# Mutational analysis of an antibody Fv against a Neisseriaceae HMA domain-containing protein

The target, an HMA domain-containing protein from Neisseriaceae, is represented by this sequence: MSQSKMTITGLSNKADADKVAENTASVVGVKFVNVNYEQGFAIITHGDDFDAEAFKAAVNNLGFTAA

The starting Fv has these VH and VL sequences: VH: EVKLQESGAELVKPGASVKLSCKASGYTDDDFIIDWVKQRPGQGLEWIGNIFFEWGVANYNEKFKNKATLTVDTSSSTAYMQLSSLTSDDSAVYYCARDPFGYDDDDDEDSDFWGQGTSVTVSS VL: DIVMTQSQKFMSTSVGDRVSITCKASQNSRRRFSWYQQKPGKSPKPLIYWAYKRHTGVPDRFTGSRSGTDFTLTISNVQSEDLADYFCEQLRNQSYTFGAGTKLELK

Predicted complex (target, then binder):
Amino acid sequence: MSQSKMTITGLSNKADADKVAENTASVVGVKFVNVNYEQGFAIITHGDDFDAEAFKAAVNNLGFTAA
Amino acid sequence: EVKLQESGAELVKPGASVKLSCKASGYTDDDFIIDWVKQRPGQGLEWIGNIFFEWGVANYNEKFKNKATLTVDTSSSTAYMQLSSLTSDDSAVYYCARDPFGYDDDDDEDSDFWGQGTSVTVSS
Amino acid sequence: DIVMTQSQKFMSTSVGDRVSITCKASQNSRRRFSWYQQKPGKSPKPLIYWAYKRHTGVPDRFTGSRSGTDFTLTISNVQSEDLADYFCEQLRNQSYTFGAGTKLELK
């Protein structure tokens, strides 16, 4: 079990953070997603099979930017 | 085997601050997450927030955002919670606990998932 | 915040009985749900997480189930050591909330 931190730009409020968490939960390897909209990042708790590029794509598809 | 040891009971005056500690021993991974929970006498449980050891990043219940400050010292494997501007409503037992999303299938049954609690009493 | 309602504050039972403790969420929390046991003067002890999964060392007589926003902890063949307070917790969207608790007592 590991954790990764990703910068997410474009988050304005809790609703944006909730949207990211909800729409990234099904990405391969994701166990849990904590989104801090005030500081603009996500902490992802995941397994070894985590698909980080799929995670970033899911965030980008919502209109935010993941790095 | 993970053990959670909380600091001792506190008797403090209104308006003061107190810093509670939770030492996590036996933990070898950087993905440790500690939750803090309040329980007033004879009442239920309130989630205060959590903190990620690896990143030093805290998340707060909005109710406690101006009351509690969560920090970690990774070199001592210790999480801290500072409570500020204490009032009688802050008198409670405060628990540290491992976040359920940080549970490992390989955790043994002798590991601590909740600390023993720290009693804080605010009196004039 | 999701409100967790445990409508039964107290439940009376006898050793050997089957008891079900319920918790209702005000909104869908999916499977992000836990059950805890707390005995007087002790810290809470995890029983069930992710709505269904028994924590390490928890006896098989404890089971979790869900129907929509209704969550149930079932204790079959109640033992005297099962007499305690039971709390549910939801863990959705980084805003965790607990139910008020249900105290399991002997008749």

The site spans a helical face, running from Lys14 to Ala25, and neighbouring strands that include Gln3 to Lys5, Lys31 to Asn36, Phe41, Ile43 and Thr45. Initially, VH lies against the strands, while VL reaches from the strands to Glu22 on the helix.

Numbering is sequential along each chain rather than by an antibody scheme. Binder residues are marked VH or VL, and unmarked residues belong to the target. Each candidate is made from, and compared with, the best design so far, called the reference. The structures and binding effects, however plausible, are computed rather than measured.

## 1. VL Arg92Phe/Asn93Ser

In CDR-L3, VL Arg92 forms a salt bridge with Glu22, while VL Asn93 only grazes the helix. The candidate carrying Phe and Ser here is predicted to bind far more strongly and becomes the reference.

VL Phe92 lies against Asp18, Ala21 and Glu22, and VL Ser93 hydrogen-bonds to Asn34 and the Val35 backbone. VL Arg31 takes over the salt bridge, so the pair probably adds packing and hydrogen bonds without leaving Glu22 unpartnered.

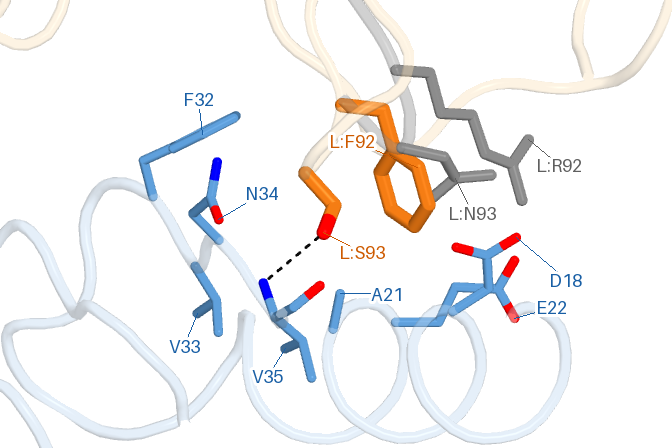
VL Arg92Phe/Asn93Ser beside Asp18, Ala21, Glu22, Asn34 and Val35, with old side chains gray, new ones orange and target residues blue. In every panel, a dashed line is a polar contact in that particular model; the discussion ignores those that don't recur across predictions.

## 2. VH Asp31Lys

VH Asp31, in CDR-H1, now only brushes Met1 and Gln3. With lysine in place, predicted engagement is better, and the mutation is carried forward.

The lysine finds no lasting partner, although VH Lys65 gains a hydrogen bond to Tyr37. Reducing the negative charge of an acidic loop may help, but local contacts do not explain the gain.

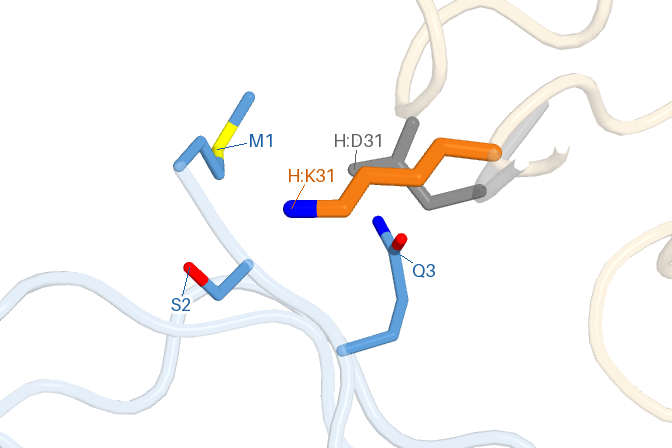
VH Asp31Lys with Met1, Ser2 and Gln3.

## 3. VH Phe101Trp

VH Phe101, in CDR-H3, rests on Phe32 and Thr45. Predicted binding after the mutation to tryptophan is far weaker, and the reference stands.

The indole contacts Lys31 and Phe32 but leaves Thr45, and VL Arg32 loses its hydrogen bond to the Lys31 backbone. The larger ring probably fits this space poorly.

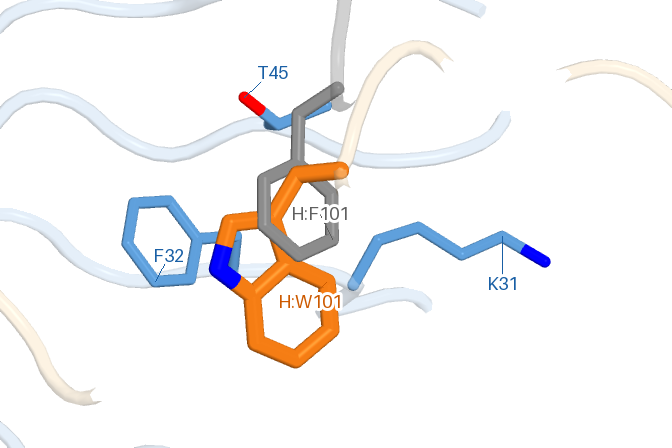
VH Phe101Trp with Lys31, Phe32 and Thr45.

## 4. VL Arg31Lys/Arg32Trp

In CDR-L1, VL Arg31 pairs with Glu22 and VL Arg32 bonds to the Lys31 backbone. This candidate is predicted to bind more weakly than the reference and is set aside.

Both interactions disappear and the Fv shifts on the target. Lysine keeps the charge but not the salt bridge, suggesting that arginine's reach matters, although the two mutations cannot be separated.

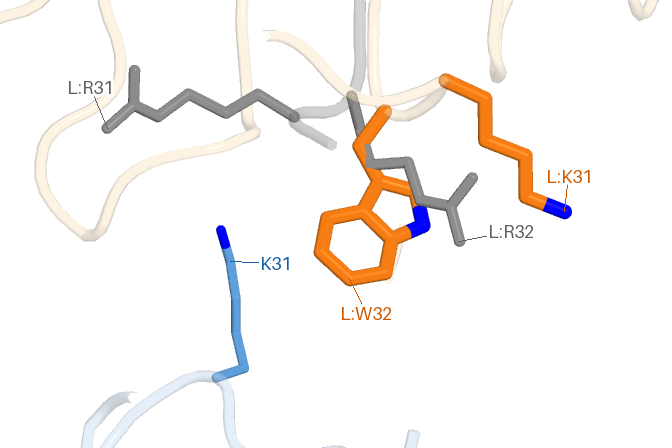
VL Arg31Lys/Arg32Trp near Lys31, with the old binder superposed on the new pose.

## 5. VL Phe92Asp

VL Phe92 covers Asp18, Ala21 and Glu22. With aspartate in its place, modelled engagement is far worse, so phenylalanine stays.

The packing is lost, and the new carboxylate sits close to Asp18. Repulsion from this acidic face probably compounds the loss of the ring.

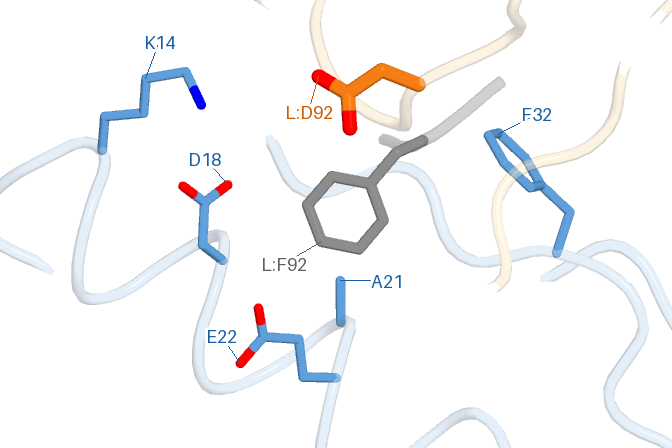
VL Phe92Asp with Asp18, Ala21 and Glu22.

## 6. VL Phe92Ser/Ser95Trp

These mutations replace the helix-facing VL Phe92 and also VL Ser95, which scarcely reaches Lys14. Binding afterwards is predicted to be far weaker, and neither is kept.

VL Trp95 leans on Lys14, but VL Ser92 leaves the helix, and VH Glu62 and VH Lys65 lose their hydrogen bonds to Tyr37. The added bulk apparently cannot offset these losses.

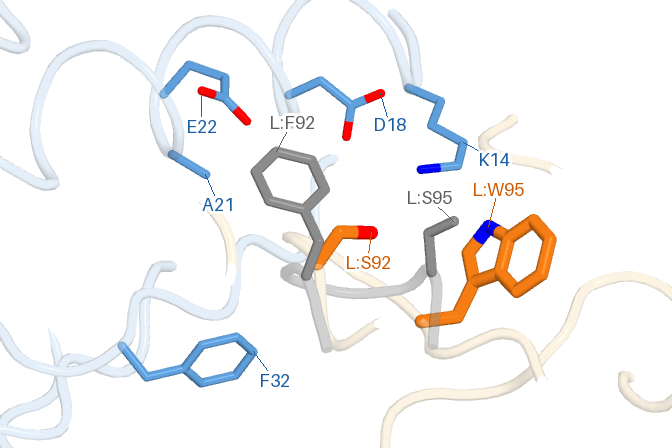
VL Phe92Ser/Ser95Trp with Lys14, Asp18, Ala21 and Glu22.

## 7. VL Arg32Trp/Tyr96Trp

VL Arg32 bonds to the Lys31 backbone, and VL Tyr96, in CDR-L3, sits against Phe32. The double-tryptophan candidate is expected to bind far more weakly and is discarded.

Neither indole makes a persistent contact, and new hydrogen bonds from CDR-L3 to Asp18 do not compensate. Tryptophan may be too bulky at one or both positions.

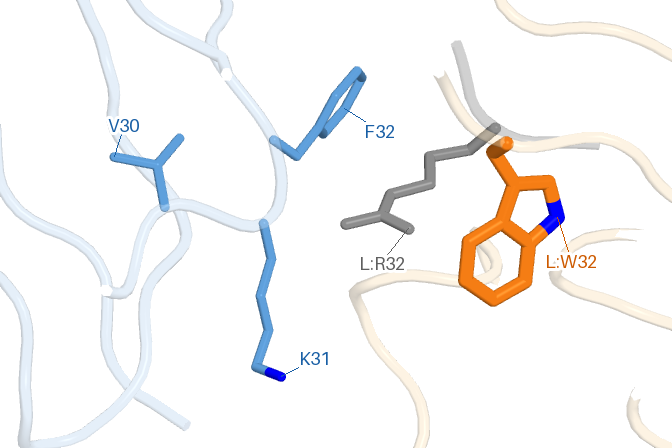
VL Arg32Trp with Val30, Lys31 and Phe32.

## 8. VL Trp50Val/Ser93Val

VL Trp50, in CDR-L2, covers Met1 and Lys31, while VL Ser93 bonds to Asn34 and Val35. With both valines in place, predicted engagement is worse, and the reference is unchanged.

The pose moves: VL Val50 falls out of contact, and VL Val93 meets Ala21 and Glu22 instead of the strand. Valine plausibly lacks the reach of the indole and cannot replace the serine hydroxyl.

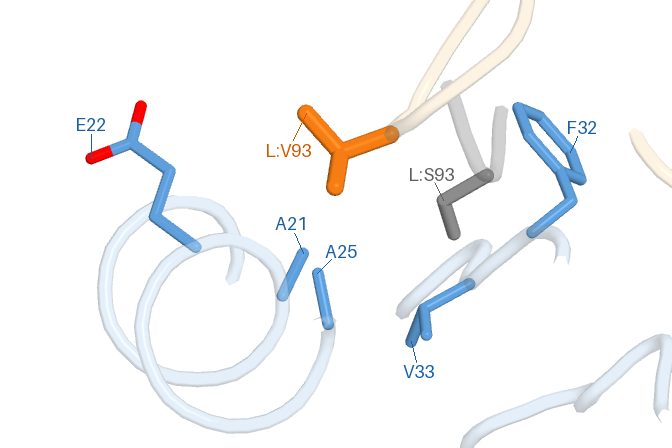
VL Ser93Val near Ala21, Glu22 and Ala25, with the old binder superposed on the new pose.

## 9. VH Phe101Leu/VL Ser93Asp

VH Phe101 contacts Phe32 and Thr45, and VL Ser93 holds the strand at Asn34 and Val35. Computed binding after these mutations is weaker, and both are dropped.

Leucine preserves the ring's contacts, whereas VL Asp93 disengages and VL Phe92 loses the helix. The aspartate, placed near an acidic surface, is the likelier cause, though it is not tested alone.

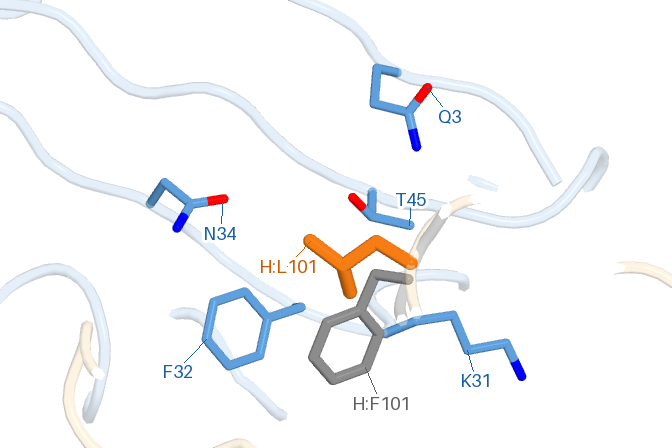
VH Phe101Leu with Phe32 and Thr45.

## 10. VL Leu91Ile/Phe92Leu

VL Leu91 touches Phe32, next to VL Phe92 on the helix. This conservatively altered candidate is predicted to bind more weakly and is not retained.

Both new residues keep their predecessors' partners, so local contacts do not explain the decline. A subtly poorer fit may underlie losses elsewhere, including that between VL Trp50 and Met1.

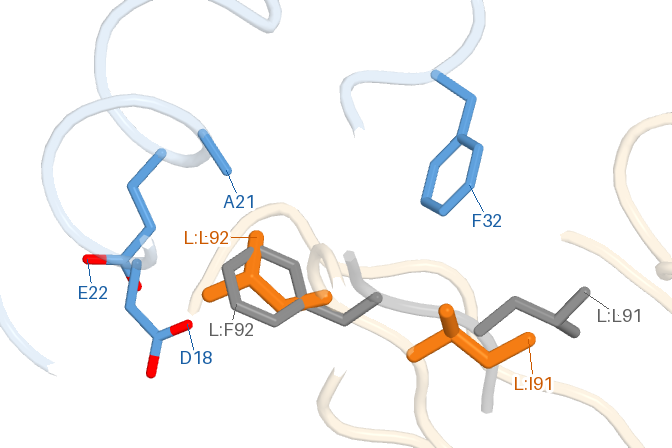
VL Leu91Ile/Phe92Leu with Asp18, Ala21, Glu22 and Phe32.

## 11. VL Phe92Ile/Tyr96Arg

VL Phe92 and VL Tyr96 present rings to the helix and Phe32, respectively. With isoleucine and arginine in place, the target is predicted to be engaged far less well, and both rings stay.

Neither replacement holds a stable contact, and hydrogen bonds to Lys31 and Asn34 are lost. A β-branched residue and a flexible cation probably cannot reproduce the flat surfaces they replace.

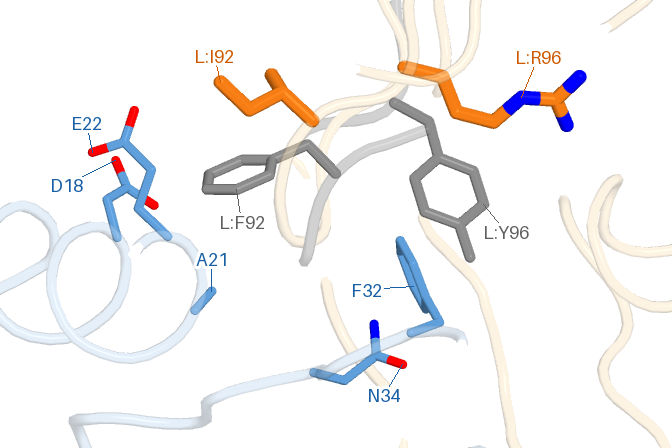
VL Phe92Ile/Tyr96Arg with Asp18, Ala21, Glu22 and Phe32.

## 12. VH Phe101Tyr/VL Tyr96Pro

VH Phe101 and VL Tyr96 both press against Phe32. Modelled binding after their replacement is far weaker, leaving the reference as it is.

VH Tyr101 only skims the target and VL Pro96 loses contact. The added hydroxyl may be hard to bury, and proline may distort CDR-L3; either could loosen the packing around Phe32.

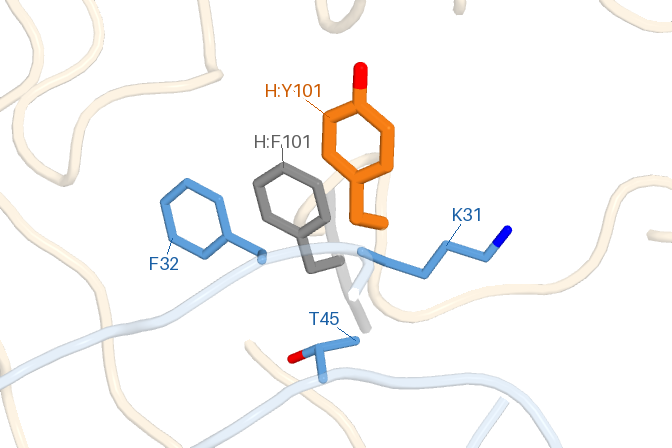
VH Phe101Tyr with Lys31, Phe32 and Thr45.

## 13. VH Phe101Met/VL Phe92Gly

This candidate removes the VH ring on Phe32 and Thr45 and the VL ring on the helix. It is predicted to bind about as strongly as the reference, which is retained.

Methionine maintains the strand contacts, while glycine gives up the helix. New hydrogen bonds from VH Ala58 to Gln39 and VH Asn59 to Asn34 may compensate, as may the flexibility of either new residue. VL Phe92 thus appears dispensable in at least one context.

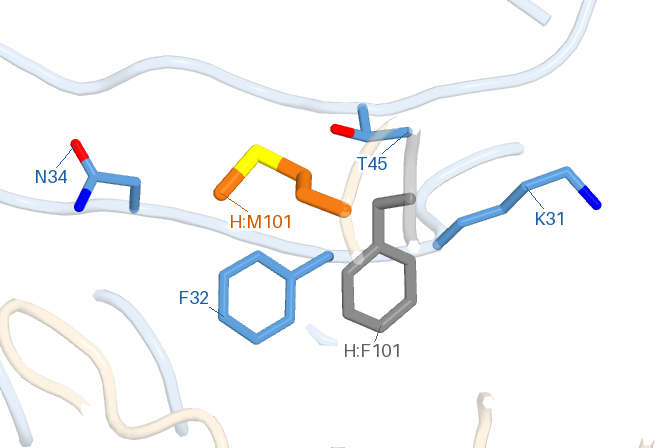
VH Phe101Met with Phe32, Asn34 and Thr45.

## 14. VH Trp55Glu/VL Arg30Phe

VH Trp55, in CDR-H2, spreads over Gln3, Ser4, Lys5 and Ile43, while VL Arg30 touches Ser26. With both mutations in place, computed engagement is far worse, and neither is adopted.

VH Glu55 forms a salt bridge with Lys5 but abandons the rest of the patch, and VL Phe30 meets Ala25. An exposed ion pair is probably a poor exchange for broad packing, although the VL mutation may also contribute.

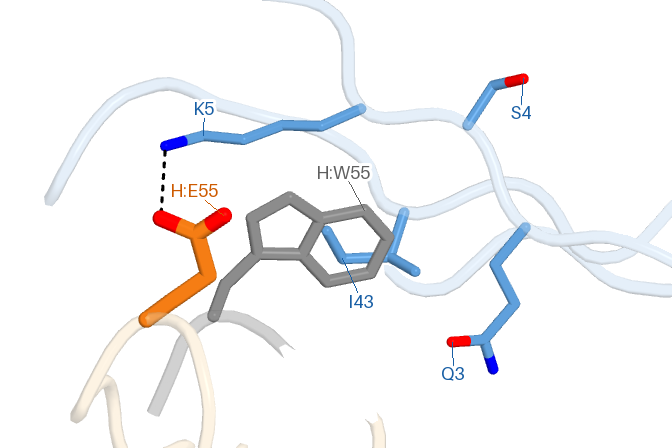
VH Trp55Glu with Gln3, Ser4, Lys5 and Ile43.

## 15. VH Asp30Thr/Trp55Phe

VH Asp30 has no lasting target contact, whereas VH Trp55 covers Gln3 to Lys5 and Ile43. Predicted binding after these mutations is stronger, and the candidate becomes the reference.

VH Phe55 covers the same patch, while VH Phe52 gains contact with Gln3 and VH Val57 with Ile43. The smaller ring may let CDR-H2 settle closer. VH Thr30 remains unengaged, but removing the charge there could also help.

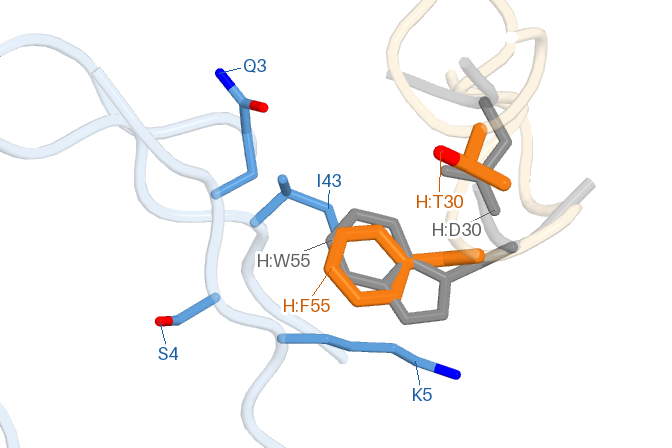
VH Asp30Thr/Trp55Phe with Gln3, Ser4, Lys5 and Ile43.

## 16. VH Phe52Tyr/VL Gln94Ser

VH Phe52, in CDR-H2, lies against Gln3, Asn34 and Ile43, and VL Gln94 against Val35 and Asn36. This candidate is predicted to bind more strongly, and both mutations are kept.

VH Tyr52 retains the packing on Gln3 and Ile43, and both it and VL Ser94 hydrogen-bond to Asn34. VH Asn59 also gains a bond to Asn36. This polar network probably outweighs the lost bond between the VL Ser93 backbone and Asn34.

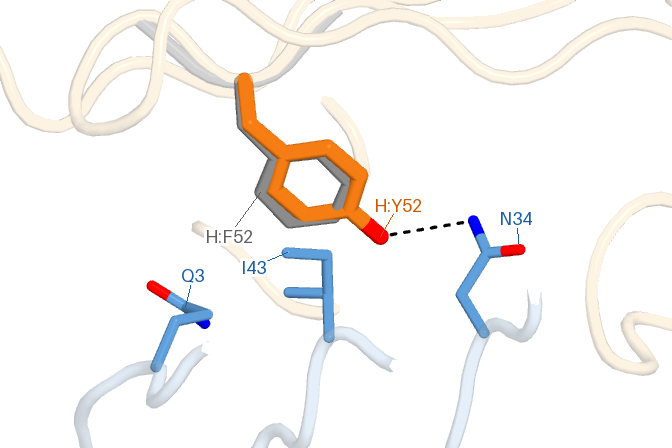
VH Phe52Tyr with Gln3, Asn34 and Ile43.

## The resulting design and the preferences of the site

Candidate 16 is the best design overall, with a confidently modelled interface and far stronger predicted binding than the start. It combines VH Asp30Thr/Asp31Lys/Phe52Tyr/Trp55Phe with VL Arg92Phe/Asn93Ser/Gln94Ser.

Its sequences are: VH: EVKLQESGAELVKPGASVKLSCKASGYTDTKFIIDWVKQRPGQGLEWIGNIYFEFGVANYNEKFKNKATLTVDTSSSTAYMQLSSLTSDDSAVYYCARDPFGYDDDDDEDSDFWGQGTSVTVSS VL: DIVMTQSQKFMSTSVGDRVSITCKASQNSRRRFSWYQQKPGKSPKPLIYWAYKRHTGVPDRFTGSRSGTDFTLTISNVQSEDLADYFCEQLFSSSYTFGAGTKLELK

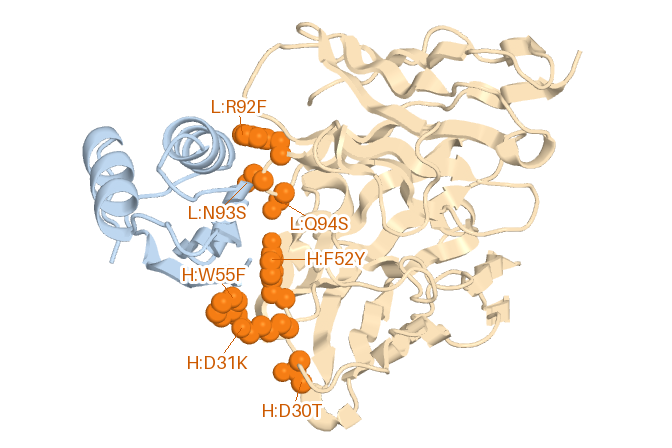
The final complex, with the target pale blue, the binder pale orange and side chains that differ from the start as orange spheres.

The predictions favor moderately sized hydrophobic groups against the strands: phenylalanine at VH 55 over Gln3 to Lys5 and Ile43, and VH Phe101, VL Leu91 and VL Tyr96 around Phe32. VL Trp50 covers Met1 and Lys31. On the helix they favor VL Phe92, although glycine is tolerated alongside VH Met101. The preferred polar partners are hydroxyl-bearing residues at VH 52, VL 93 and VL 94 for Asn34 and the Val35 backbone, and arginines at VL 31 and VL 32 for Glu22 and the Lys31 backbone.

The predictions argue most directly against tryptophan at VH 101 and an acidic residue at VL 92, beside Asp18. Paired mutations also count, less conclusively, against acids at VL 93 or VH 55, tryptophan at VL 32, and replacing VL Tyr96.